# A nanobody against a putative L-PSP endoribonuclease

The target, a putative endoribonuclease L-PSP, has the sequence: MSRQVVSTNNAPAALGPYSQAIVSDVFVFVSGQIPINPASGQIESEDIVGQTKQVLKNLEAILIASGSSIANVVKTTCFLNDINEWPAMNDVYGKVFHTDPPARSAFEVGKLPKDAKIEIEAIARLNSKSSA

The binder, a nanobody (VHH), starts from the sequence: EVQLQESGGGLVQAGGSLRLSCAASGSIDDEQRMGWYRQAPGKQREVVAVIYSDGTTLYVDSVKGRFTISRDNAKNTVYLQMNSLKPEDTAVYYCNVSSLLDAGNQEWGKGTLVTVSS

In silico complex, binder last:
């Protein structure tokens, strides 16, 4: 009953048996985002910096559509094609998760969809409402 | 430095409409976005709508279909058209200029009060 499917055109469409996000009680579970530009349907940037920017923009679009925000993210998992690109990814990531950043796992994987360099999933809380 | 001036708030009956305006002084580059946030009594400030320089708009689910954010780049002004207003929309509305990629460097307006009476 407190389970809601989230869908927005401002992030890459769910082209398979998953949702962009699920809201369950006070939590939002956002599927792993790859750096597809939702307007073009393609990965527009060839480097880790641009791809991380697009991933984070996709996450924000889904979080806002979910009734959440970047500021309400409590956990991220970052999947890297090449761990040697961690410092460049982390620089972009730290600009977004500036204050009281979420808990994080980050590690290298064998292969990402569409040869992406980065994929990030997130868990967030819904925006707070006053009990009064 | 960018300075923001909101206007258009006021008292309105439920079901009514208001249009908020926010004029920005100074330059806003292509990596920055403008947005509207609101803070109701006893609540944290929350995002309402965001508009990117490329025209992409984002809305919190509770206002989608009722509110429209738009931007006039020539005037450096962002608007929030608020239709079908509900008492739960009562809040101080703040204009914001920020970059997703520079979250520590934001500019805020002083806010404009919107009160929706039942």

The site is largely helical. One target helix presents Lys53, Leu56, Lys57, Glu60, Ala61 and Ile64, and a second offers Val92, Lys95 and Val96. Loop residues, including Asn10, Gly67 and His98, lie around them. Numbering is sequential along each chain and follows no antibody scheme.

At the outset, the binder's Arg33 in CDR1 forms a salt bridge with target Glu60. CDR2 meets the first helix and Asn10, CDR3 reaches both helices, and the framework touches Ile64, Gly67, Lys129 and Ser130.

All structures and changes in binding described here are computed, not measured. Each mutant is built on, and compared with, the best design so far, called the incumbent. Mutations are always in the binder.

## Phenylalanine in place of Leu58

According to the prediction, the mutant with phenylalanine in place of Leu58 binds worse than the incumbent, here the starting design. This CDR2 leucine rests against target Asn10, Glu60, Ala61 and Ile64. The mutant cannot be placed with confidence, so its contacts are unknown, but a rigid ring may be too bulky for the space.

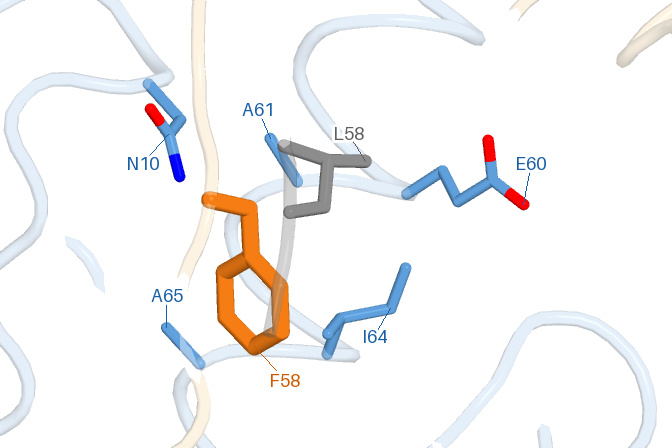
Phenylalanine (orange) replaces Leu58 (gray) beside target Asn10, Glu60, Ala61 and Ile64 (blue), the colours used in all close-ups. The close-ups each come from a single predicted structure, whose polar contacts are dashed; only those that persist from model to model count as bonds in the text.

## Histidine, tryptophan and glutamate in place of Tyr52, Leu101 and Asp102

With histidine at 52, tryptophan at 101 and glutamate at 102, predicted recognition is about equal to the incumbent's. His52 still lies against target Lys57 but lacks the tyrosine's hydrogen bond to Glu60. Trp101 extends the leucine's contact with target Lys53 to Lys57 and Val96, while residue 102 only grazes Lys95 in either form.

Elsewhere, the binder's Glu31 gains a salt bridge with target Lys53, and Ala103 loses its backbone hydrogen bond to target Lys95. Gains and losses may cancel, and the incumbent stays.

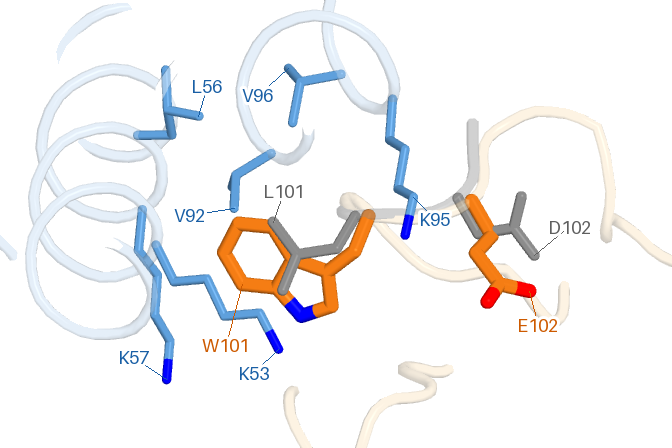
Tryptophan and glutamate replace Leu101 and Asp102, shown with target Lys53, Lys57, Lys95 and Val96.

## Glutamate in place of Thr56

The computed outcome for glutamate in place of Thr56 is a loss. The threonine only brushes target Asn10, and the mutant yields no reliable pose. So slight a contact does not explain the result. Thr56 is retained.

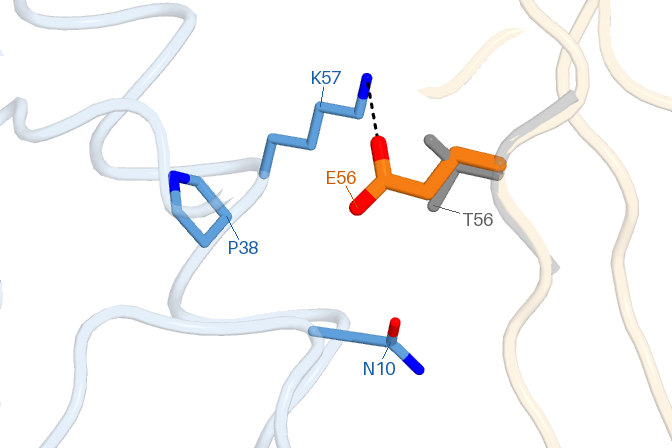
Glutamate replaces Thr56, shown with target Asn10, Pro38 and Lys57.

## Leucine in place of Tyr59

Bearing leucine in place of Tyr59, the binder is predicted to bind less strongly. The tyrosine hardly meets target Ile64 and Ala65, and the mutant's placement is uncertain. The ring may support the nanobody's own structure, but the contacts leave the cause open. The incumbent stands.

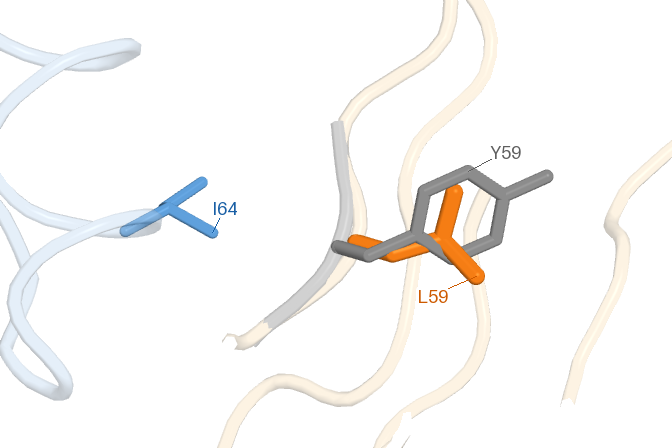
Leucine replaces Tyr59 near target Ile64, with the mutant laid onto the earlier design's pose.

## Tryptophan in place of Leu101

If tryptophan alone took the place of Leu101, binding would be expected to improve. The leucine touches only target Lys53, whereas the indole lies against Lys53 and Lys57 and donates a hydrogen bond to the Lys53 backbone. Lysine's long hydrocarbon stem makes a plausible seat for a flat ring.

The binder's Glu31 again pairs with target Lys53, and Leu100 reaches target Glu60. This mutant becomes the incumbent, suggesting that His52, Glu102 or both masked the benefit earlier.

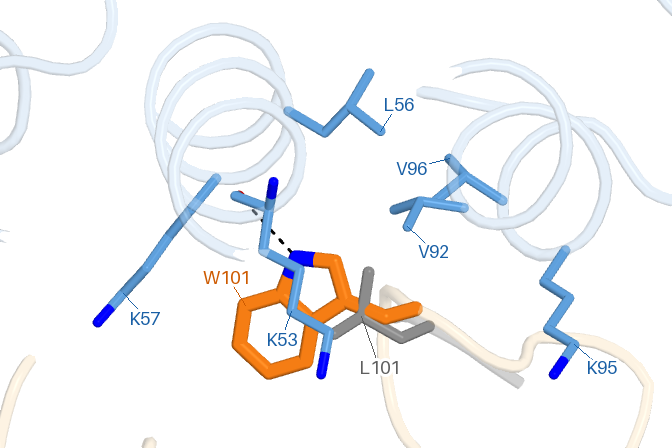
Tryptophan replaces Leu101, shown with target Lys53, Leu56, Lys57, Val92 and Val96.

## Arginine in place of Tyr52

The prediction has the mutant with arginine in place of Tyr52 binding far better than the incumbent. Tyrosine leans on target Lys57 and hydrogen-bonds to Glu60. Arginine keeps the Lys57 contact, adds a hydrogen bond to its backbone and forms a salt bridge with Glu60.

These bonds apparently outweigh both the nearby positive charge of Lys57 and the loss of its salt bridge with the binder's Asp54. Trp101 also gains contact with target Leu56 and Val92, and the binder's Glu46 with target Asn127. Arg52 is carried forward.

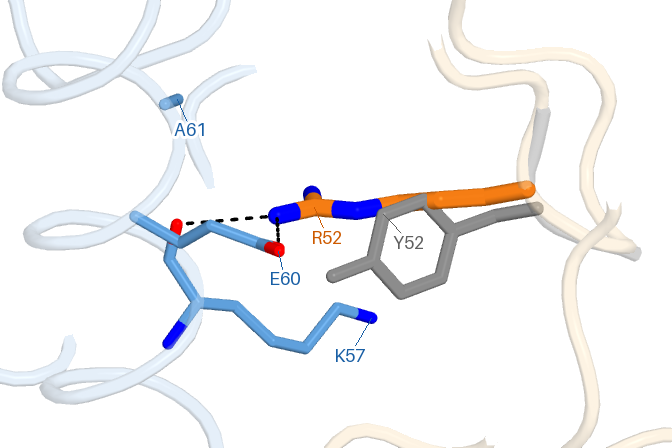
Arginine replaces Tyr52 beside target Lys57, Glu60 and Ala61.

## Glutamate in place of Gln106

With glutamate in place of Gln106, modelled recognition is essentially unchanged. Neither side chain makes a lasting contact with the target, so the new charge has no evident partner. Nearby, the binder's Ala103 trades its backbone bond to target Lys95 for contact with His98, and a few other contacts lapse. The mutation is not kept.

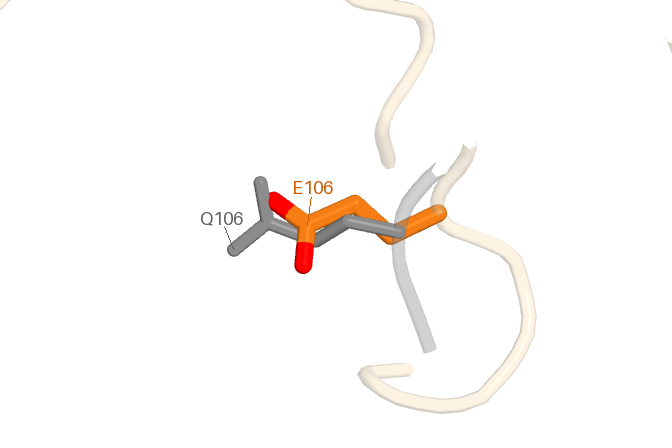
Glutamate replaces Gln106, with no target residue close enough to be drawn.

## Asparagine in place of Leu100

For asparagine in place of Leu100, the predicted outcome is a large loss. Leucine spans the two target helices, touching Lys57, Glu60 and Val96. Asparagine, similar in size but polar, holds none of these contacts.

The binder shifts, gaining framework contacts with target Ala65, Gly67 and Asn127 while Trp101 loses target Val92. Leu100 thus appears to be a nonpolar anchor for CDR3, and it remains.

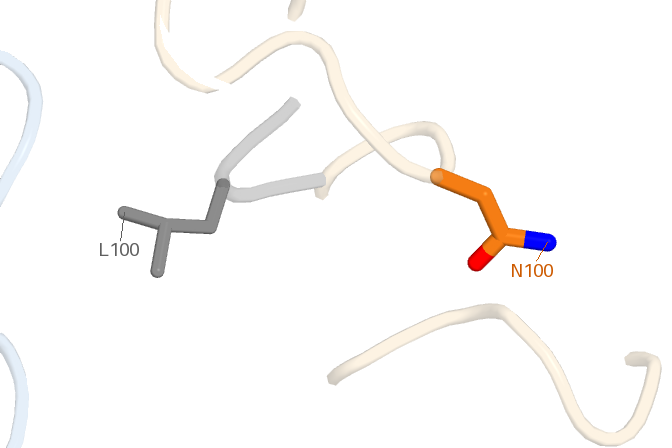
Asparagine replaces Leu100, with the old binder laid onto the new pose and no target residue close enough to be drawn.

## Asparagine, isoleucine and isoleucine in place of Arg52, Tyr59 and Leu100

Carrying asparagine at 52 and isoleucine at both 59 and 100, the binder is predicted to bind much less strongly. No trustworthy pose emerges. Asparagine cannot reproduce arginine's salt bridge with target Glu60, and isoleucine's branching may fit poorly against target Val96. The loss cannot be assigned to any one of the three mutations, and none is kept.

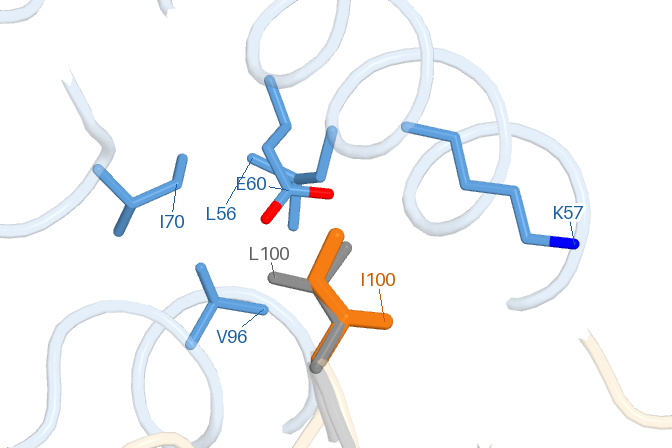
Isoleucine replaces Leu100, shown with target Leu56, Lys57, Glu60 and Val96.

## Serine in place of Leu58

Were serine to take the place of Leu58, binding would be expected to suffer badly. The incumbent's leucine covers target Asn10, Ala61 and Ile64, a largely nonpolar patch that a small hydroxyl side chain would probably leave bare, though the mutant's pose is unresolved. Since phenylalanine also fares worse, both size and nonpolar character seem to matter. Leu58 stays.

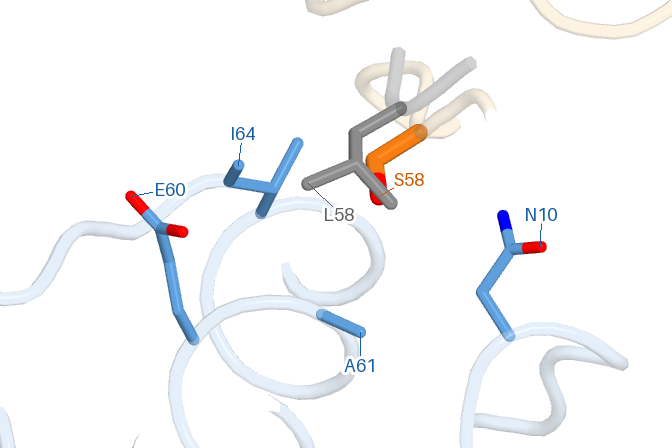
Serine replaces Leu58 beside target Asn10, Glu60, Ala61 and Ile64.

## Aspartate, phenylalanine and proline in place of Ser99, Trp101 and Ala103

According to the prediction, the mutant with aspartate at 99, phenylalanine at 101 and proline at 103 binds better than the incumbent. Phe101 meets the same target residues as tryptophan: Lys53, Leu56, Lys57, Val92 and Val96. Pro103 rests on target Lys95 and His98, replacing the alanine's backbone bond to Lys95. Residue 99 has no stable contact before or after.

Proline may stiffen CDR3, and aspartate may suit the lysine-rich surroundings, but their contributions cannot be separated from phenylalanine's. All three pass into the new incumbent.

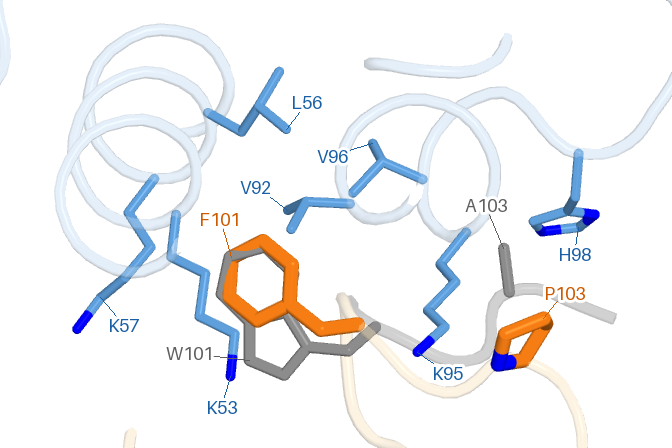
Phenylalanine and proline replace Trp101 and Ala103, shown with target Lys53, Leu56, Lys57, Val92, Lys95, Val96 and His98.

## Tryptophan in place of Arg52

With tryptophan in place of Arg52, predicted recognition is far poorer than in the incumbent. The arginine's bonds to target Lys57 and Glu60 disappear, and the indole finds no steady partner. The binder's Thr56 and Val60 also lose touch with target Asn10 and Gly67, respectively. Bulk apparently cannot stand in for a flexible, charged side chain, and Arg52 remains.

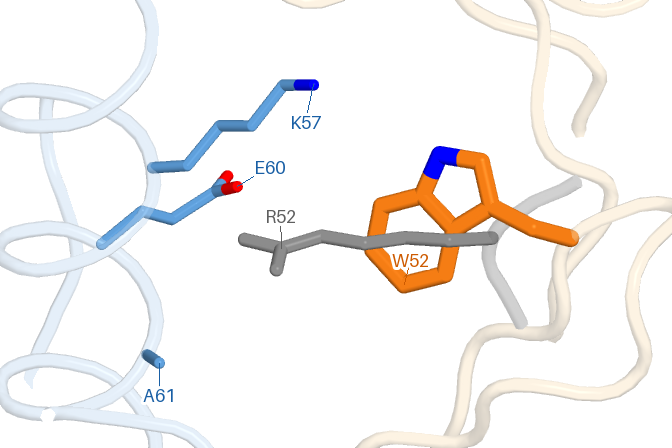
Tryptophan replaces Arg52 near target Lys57, Glu60 and Ala61.

## Threonine, glutamate and alanine in place of Arg52, Tyr59 and Pro103

The computed result of threonine at 52, glutamate at 59 and alanine at 103 is a heavy loss. Thr52 keeps none of the arginine's contacts, and Glu59 merely skims target Ile64. Ala103 restores the backbone bond to target Lys95 and touches Val96, but gives up His98. Losing arginine is a plausible cause, although the mutations are not isolated. The incumbent is unchanged.

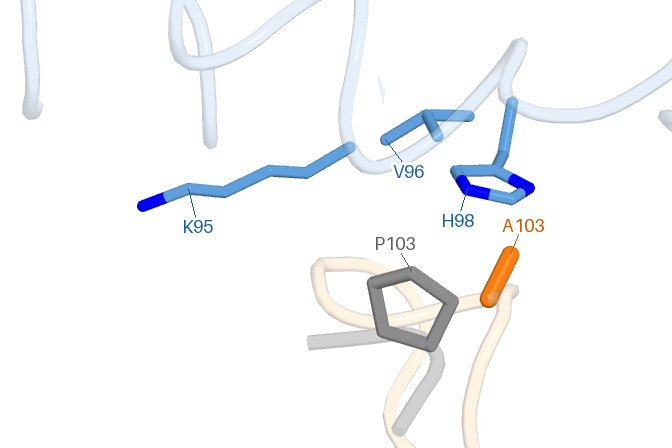
Alanine replaces Pro103, shown with target Lys95, Val96 and His98.

## Alanine in place of Thr57

Bearing alanine in place of Thr57, the binder is predicted to bind with about the same strength. This position hydrogen-bonds to target Asn10 through its backbone, which alanine does too, so the side chain seems dispensable. The binder's Leu58 gains contact with target Glu60 to no clear advantage, and the incumbent keeps threonine.

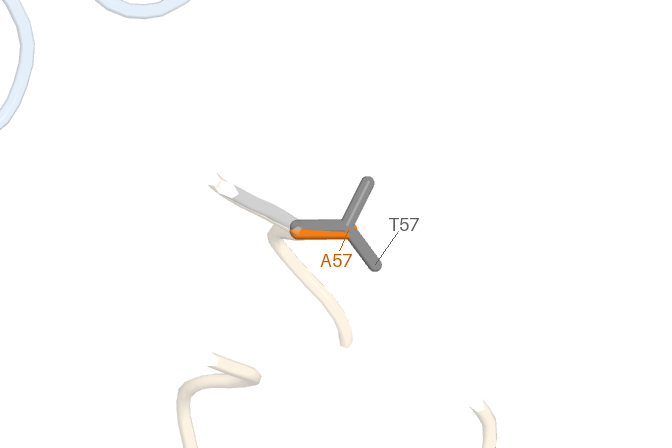
Alanine replaces Thr57, with no target residue close enough to be drawn.

## Serine in place of Arg52

If serine stood in place of Arg52, the model expects binding to be compromised. Serine makes no lasting contact and is presumably too short to reach target Lys57 and Glu60. The binder's Thr56 again loses target Asn10. The penalty is smaller than with tryptophan, perhaps because a small residue is easier to accommodate. Arginine is retained.

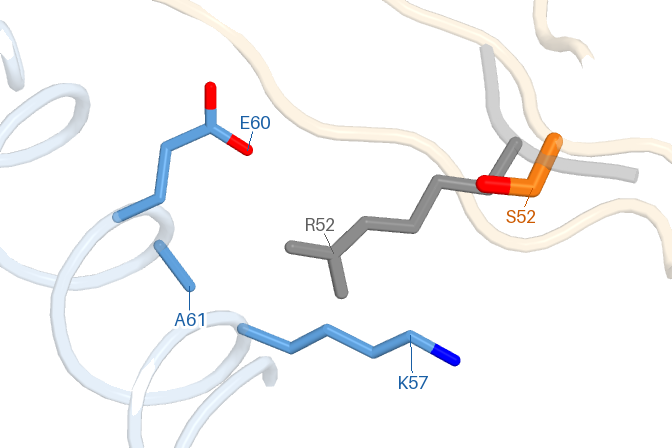
Serine replaces Arg52 near target Lys57, Glu60 and Ala61.

## What the target asks of a binder

The best design overall has the sequence: EVQLQESGGGLVQAGGSLRLSCAASGSIDDEQRMGWYRQAPGKQREVVAVIRSDGTTLYVDSVKGRFTISRDNAKNTVYLQMNSLKPEDTAVYYCNVSDLFDPGNQEWGKGTLVTVSS

It differs from the start by Arg52, Asp99, Phe101 and Pro103. Its interface is modelled with confidence, and its predicted binding is far better than the starting design's.

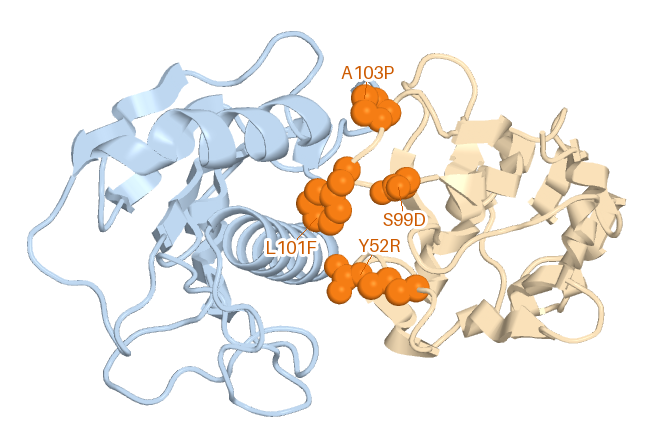
The final complex, with the target pale blue, the binder pale orange and the side chains that differ from the start as orange spheres.

The predictions favor a long, positive side chain at binder position 52, where arginine joins Arg33 in pairing with target Glu60 and also bonds to the Lys57 backbone. They favor leucine at 58, over target Ala61 and Ile64, and at 100, between the helices. Position 101 does well with an aromatic ring that covers the stems of target Lys53 and Lys57 along with Leu56, Val92 and Val96. Aspartate at 99 and proline at 103 are supported only together with Phe101.

Positions 57 and 106 tolerate the mutations tried. The predictions argue against serine or tryptophan at 52, serine or phenylalanine at 58, and polar asparagine at 100. They also disfavor glutamate at 56 and leucine at 59, even though the original residues there make little contact with the target.